Researcher: The target is a Knr4/Smi1-like domain-containing protein from Methanomicrobiaceae.

Target sequence: MLAMKKIHWENTEKKRDDFDELIPCIEKAFLLTFPEDFKTCAIENGGGSPSPCRFNVENKKEKKFTKLLSLNPRSKDFFWRHYVAAGWHPLGYRGDPYPIAQDAEGNYICLDYEGCYPPKIVYVTAKWATTGWKTIISDSFSAFLKMLY

Starting minibinder: LKNNPLYMTIIAALRDIKKEVRALEKKGGFPPVKNPKLAKKVAKEIIKRLDELIKVMEELEKQ

Modeller: All structures and binding outcomes here are computed predictions, not measurements.

Researcher: How does the first trial, T9E+E20D, fare?

Modeller: It scores above the starting design, and both edits are kept. In the binder's first helix, T9 rests against target P73, whereas E9 forms salt bridges with target R16 and R74, despite the like charge of target D18 nearby. Binder D20 preserves the bridge to target R81. The added charge pairing plausibly helps, though neither edit is tested alone.

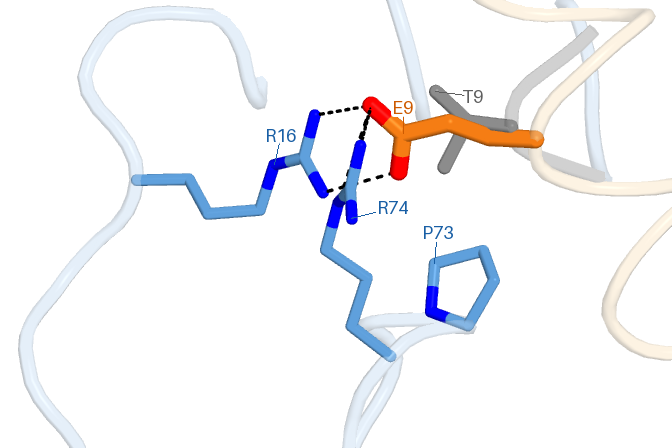
T9E beside target R16, P73 and R74, with the old side chain gray, the new one orange and target residues blue. In every panel, a dashed line is a polar contact in that particular model; the text counts only contacts that most of the models share.

Researcher: What about N4D+L14A on top of that?

Modeller: It is inferior by the score and is dropped. Binder L14, in the first helix, lies against target F30 and W80, which alanine fails to reach. Binder loop residue 4 loses a faint touch on target C25, and binder D20 loses its salt bridge. Contacts gained elsewhere apparently do not compensate.

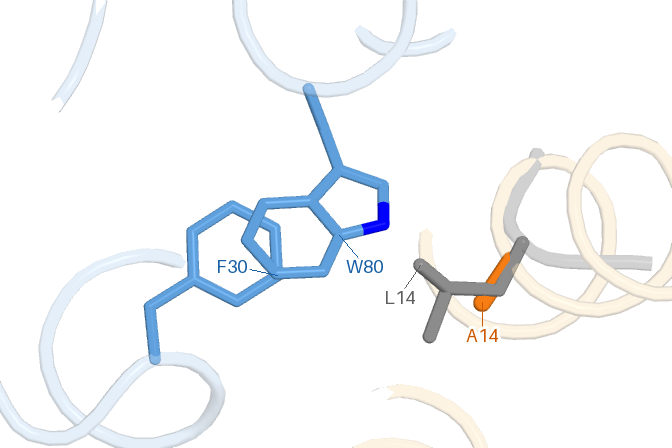
L14A with target F30 and W80.

Researcher: And Y7F+L24K?

Modeller: This is superior by the score and becomes the best design so far. Both sit in the first helix. Binder F7 still meets target C25, without tyrosine's hydroxyl, while K24 grazes target A85 where leucine had no stable partner. Binder V33 and R49 gain contacts with target W128 and H89, respectively, so the benefit may be indirect.

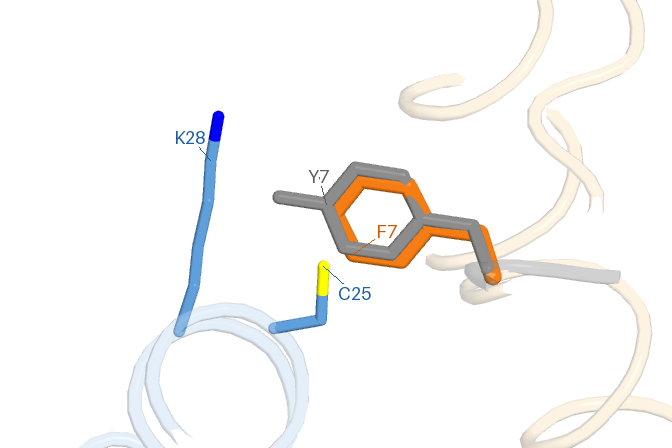
Y7F near target C25 and K28.

Researcher: What does F30W+P32D+L53N do?

Modeller: It scores below the best design so far. In the binder's loop, residue 30 moves from target A85 to G87, and residue 32 trades several light contacts for target K127. In the second helix, N53 hydrogen-bonds to the backbone of target A29 but gives up leucine's packing against target F30 and W80. A polar amide may suit that aromatic patch poorly.

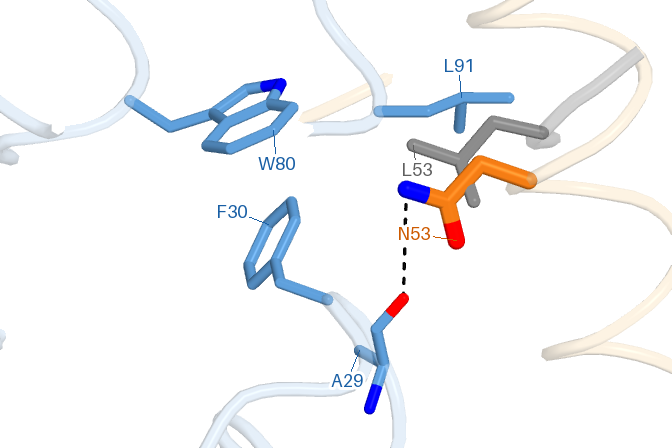
L53N among target A29, F30, W80 and L91.

Researcher: How about I10V+L14A+V42A?

Modeller: It scores above the best design so far, and all three edits carry forward. Binder V10 keeps target C25, I26 and F30 but releases A29. Binder A14 only brushes target W80, and second-helix residue 42 switches from target P90 to W128. Smaller side chains may let the helices settle differently. L14A also appears in a losing pair, so its own contribution is unclear.

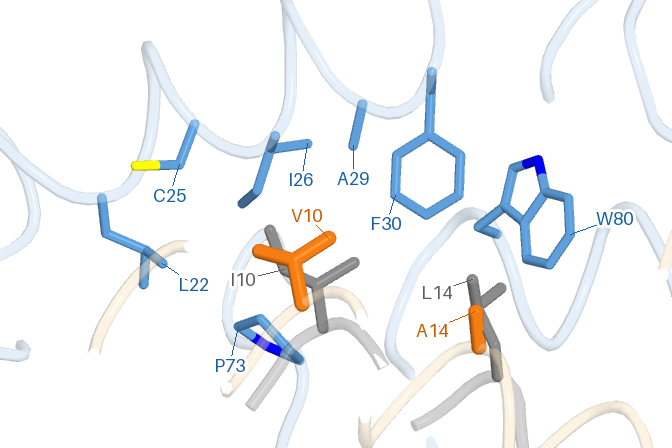
I10V+L14A with target C25, I26, A29, F30 and W80.

Researcher: What happens with E9Y+A42S+R49M?

Modeller: It is far inferior by the score. No reliable binding arrangement is predicted, so new contacts cannot be read. Tyrosine cannot replace binder E9's salt bridges to target R16 and R74, a possible cause, but the binder residues facing target W128, H89 and P90 change too.

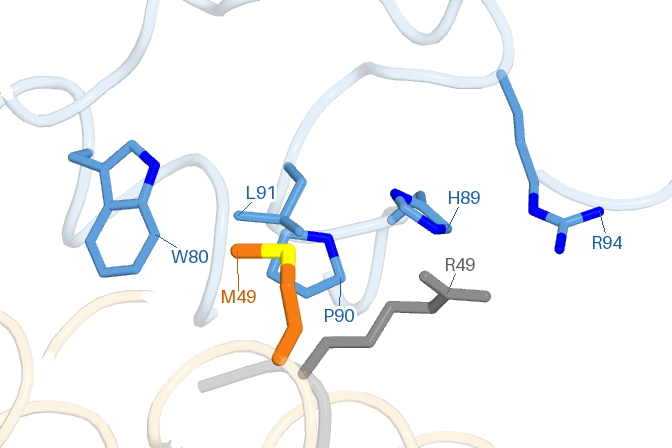
R49M, laid onto the earlier design's pose, near target W80, H89, P90 and R94.

Researcher: And P31Q+L60I?

Modeller: That scores far below the best design so far. Binder loop residue 31 loses its light touch on target G87, and binder V33 leaves target W128, although I60 in the second helix sits more firmly against target K28. Proline's rigidity may help position the loop.

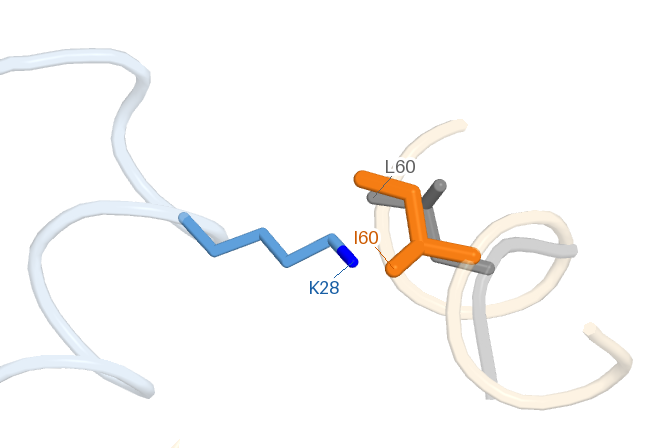
L60I beside target K28.

Researcher: Where does A13G+L53M land?

Modeller: Below the best design so far, by the score. Binder M53 retains leucine's partners, target F30 and W80, but G13 only skims target P73, where alanine packed. Binder E9 loses its bridge to target R74, and binder D16 switches from target R81 to R74. Glycine may loosen this stretch of the first helix.

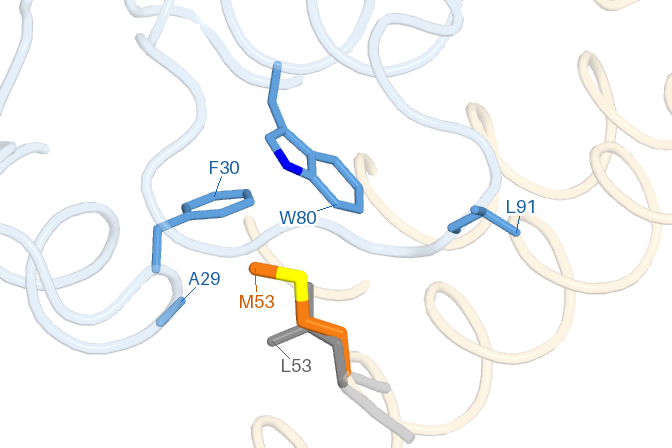
L53M with target A29, F30, W80 and L91.

Researcher: What of D16W+P32V?

Modeller: It is far inferior by the score. Binder W16 lies against target R81 but cannot form aspartate's salt bridge. Binder residue 32 still makes only glancing contacts, while its loop neighbours F30 and V33 lose target A85 and W128. Either the missing charge or the disturbed loop could be responsible.

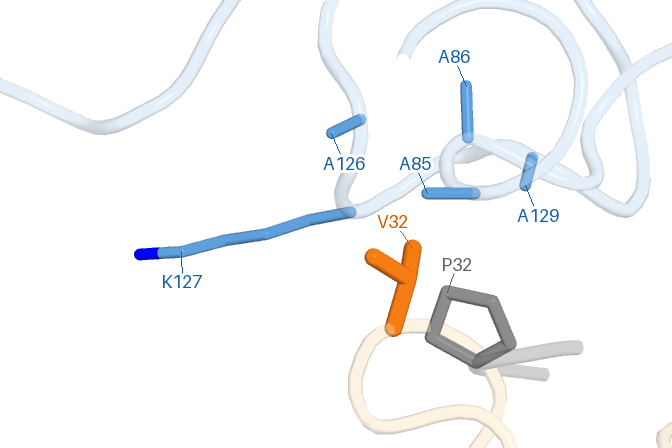
P32V near target A85, A86, A126 and K127.

Researcher: How does F7I+I46D+L53Y compare?

Modeller: It scores far below the best design so far, and the binder cannot be placed with confidence. Beforehand, binder F7 meets target C25 and A29, I46 meets target G87, and L53 meets target F30 and W80. Burying a charge at 46 or crowding position 53 could be costly, but that is conjecture.

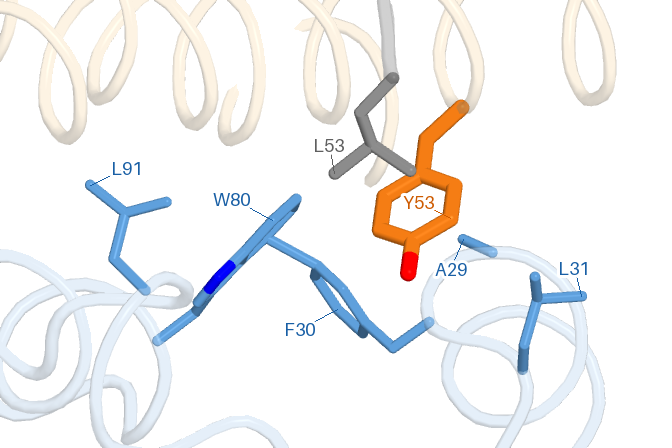
L53Y among target A29, F30, L31 and W80.

Researcher: Suppose we restore three starting residues with F7Y+V10I+D20E?

Modeller: The result is far inferior by the score. Binder Y7 keeps target C25 but loses A29, I10 exchanges target F30 for L22, and E20 still bridges to target R81. Binder M57 also loses target F30, so poorer coverage of that ring may matter.

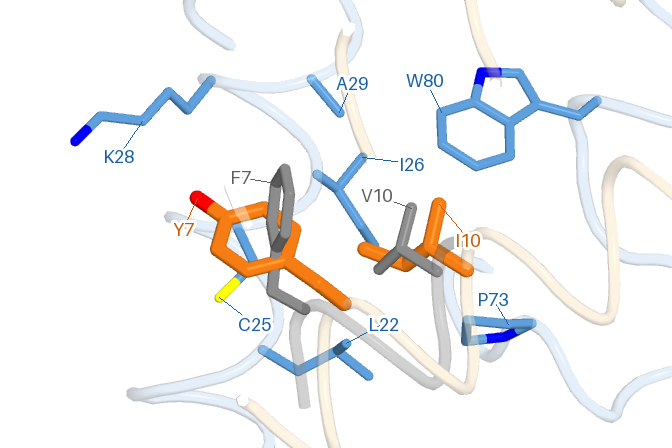
V10I+F7Y with target L22, C25, I26 and A29.

Researcher: And P32T+M57I?

Modeller: This scores far below the best design so far. Binder T32 loses proline's light contacts with target A85 and A86. In the second helix, I57 reaches target A29 alone, where methionine also reached target F30. The shorter, branched side chain may fit less well.

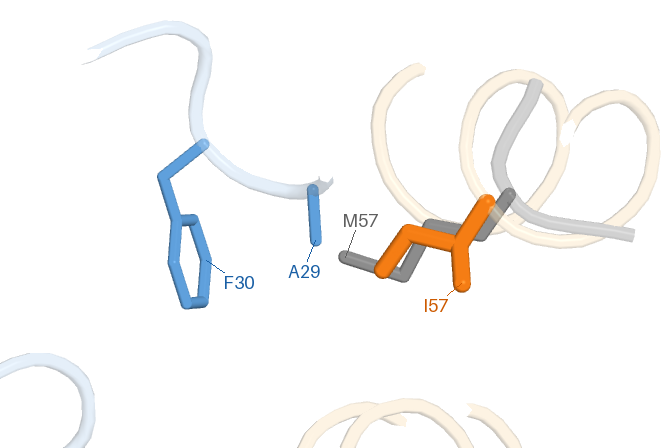
M57I beside target A29 and F30.

Researcher: What does L50M+L53I give?

Modeller: A design far inferior by the score. In the second helix, M50 keeps target W80 but loses V84, while I53 keeps target F30 but trades W80 for A29. Both edits preserve hydrophobicity, which suggests that shape matters here.

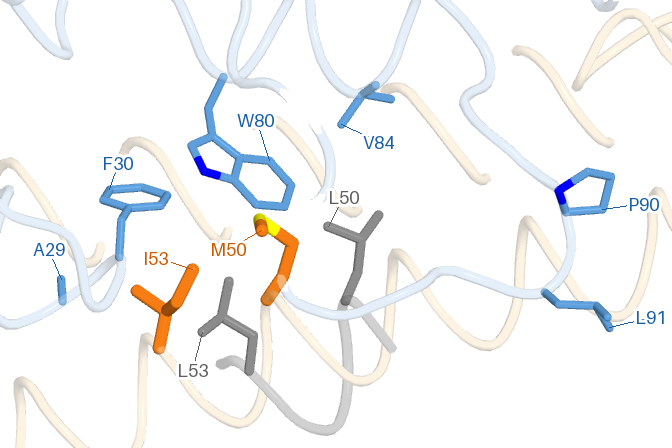
L53I+L50M with target A29, F30, W80 and V84.

Researcher: How about L6I+F7K?

Modeller: It scores far below the best design so far. Early in the first helix, I6 adds target D18 and C25 to leucine's partners, E21 and L22. However, binder K7 loses target A29, and V10 loses target C25 and I26. Lysine's charge may be unwelcome on this nonpolar patch.

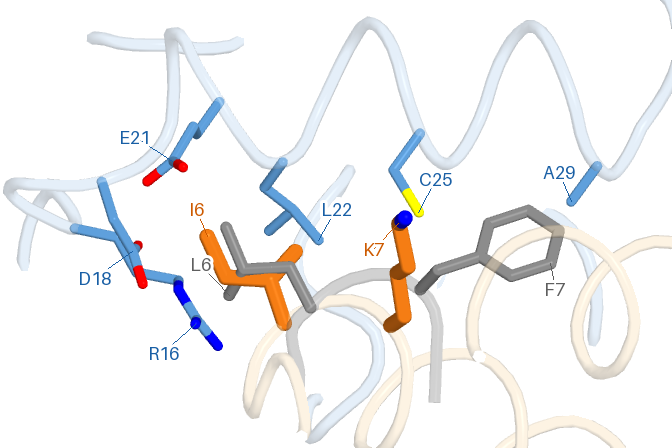
L6I+F7K near target D18, E21, L22, C25 and A29.

Researcher: What comes of N4Y+D16E+I17Q?

Modeller: By the score, it is far inferior. Binder residue 4 loses its faint contact with target C25, and E16 merely grazes target R81, without the salt bridge. Binder Q17 hydrogen-bonds to that arginine's backbone but loses isoleucine's contact with target V84. The new bond seems a poor exchange.

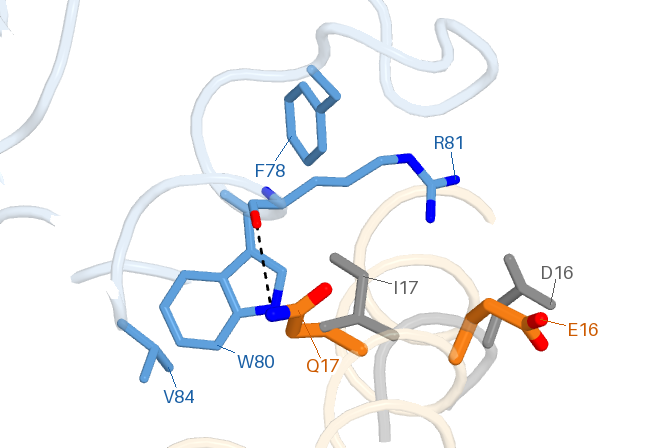
I17Q+D16E with target F78, W80, R81 and V84.

Researcher: And A13L+R49S+M57F?

Modeller: That scores far below the best design so far, with no dependable model of the complex. Binder A13 sits against target P73 and M57 against target A29 and F30, so bulkier replacements might clash. Serine also removes a long, charged side chain near target H89 and P90. The cause remains unresolved.

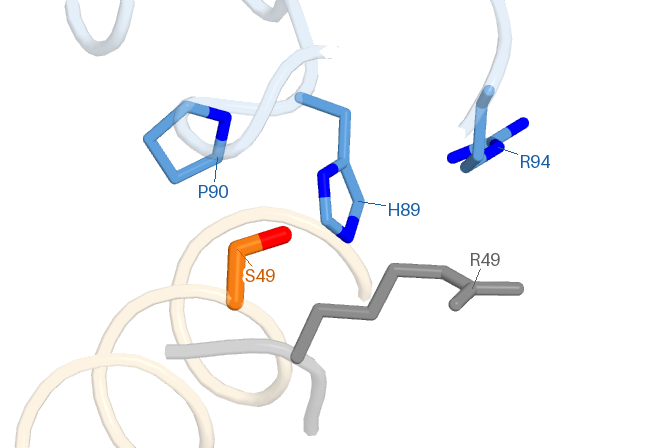
R49S near target H89, P90 and R94.

Researcher: How does I17M+F30L do?

Modeller: It is far inferior by the score. Binder M17 keeps target W80, R81 and V84, but binder L30 loses phenylalanine's contact with target A85. Binder V33 and L50 also lose target W128 and V84, respectively. Weaker anchoring of the loop is one possible explanation.

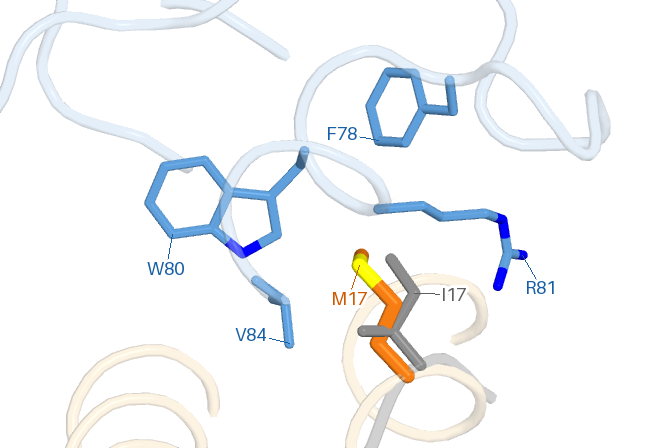
I17M among target F78, W80, R81 and V84.

Researcher: What about L6Y+I46V+M57Y?

Modeller: It scores far below the best design so far. Binder Y6 gains packing and a hydrogen bond to target D18, and residue 46 moves from target G87 to V84. Binder Y57 loses methionine's hold on target A29 and F30, which may outweigh those gains.

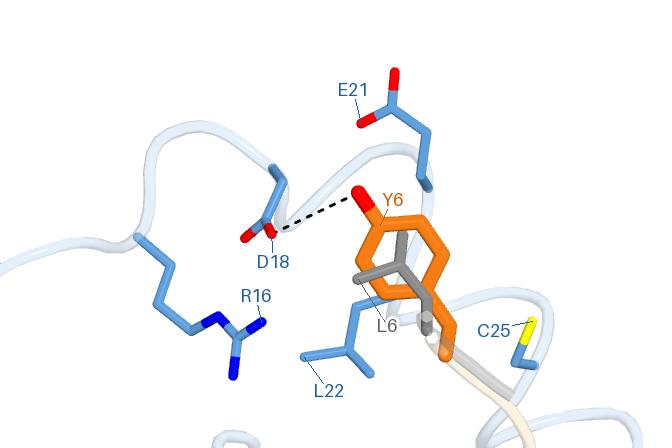
L6Y with target D18, E21, L22 and C25.

Researcher: And N4D+L53G?

Modeller: It is superior by the score, and both edits are kept. Binder D4 has no stable partner, where asparagine brushed target C25. Binder G53 gives up target F30 and W80 and only skims target K28, A29 and L31. The binder shifts, bringing its A14 and I17 onto target F30 as V10 leaves it. Removing the side chain at 53 may permit a fit that the larger replacements do not, though no variant isolates it.

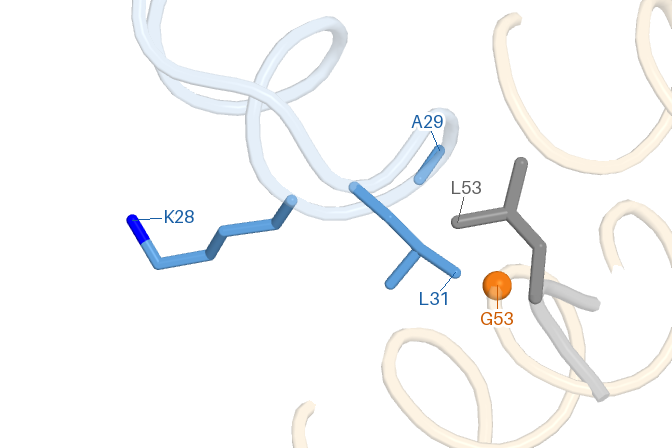
L53G, with the old binder laid onto the new pose, near target K28, A29 and L31.

Researcher: Which design is best overall?

Modeller: That one, which scores far above the start and has a confidently predicted interface. It carries N4D+Y7F+T9E+I10V+L14A+E20D+L24K+V42A+L53G.

Final sequence: LKNDPLFMEVIAAARDIKKDVRAKEKKGGFPPVKNPKLAKKAAKEIIKRLDEGIKVMEELEKQ

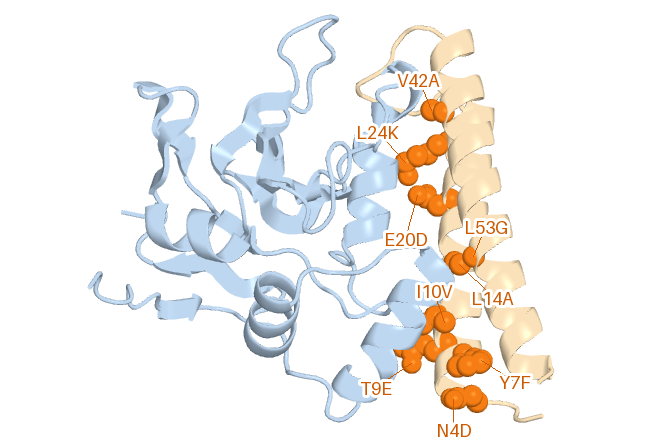
The final complex, with the target pale blue, the binder pale orange and side chains that differ from the start as orange spheres.

Researcher: What does this target want from a binder?

Modeller: The predictions favor a hydrophobic face bordered by complementary charges. Acidic binder E9 pairs with target R16 and R74, and D16 with target R81. Binder R49 bridges to target D96 and hydrogen-bonds to target Y83 and Y98.

Nonpolar binder L6, F7, V10, A14, M57 and L60 cover the target helix from E21 to F30, while binder I17, V21, I46 and L50 cover the patch around target W80 and V84. In the binder's loop, F30 meets target V84, and P32 meets target A86 and W128.

The favored combination has small residues at binder positions 10, 14, 42 and 53. Variants that replace the loop prolines or M57, remove the acid at 9 or 16, or put a charge at 7 or 46 all score lower. These lessons come from grouped edits and depend on context: N4D+L14A loses as a pair, yet both belong to the best design.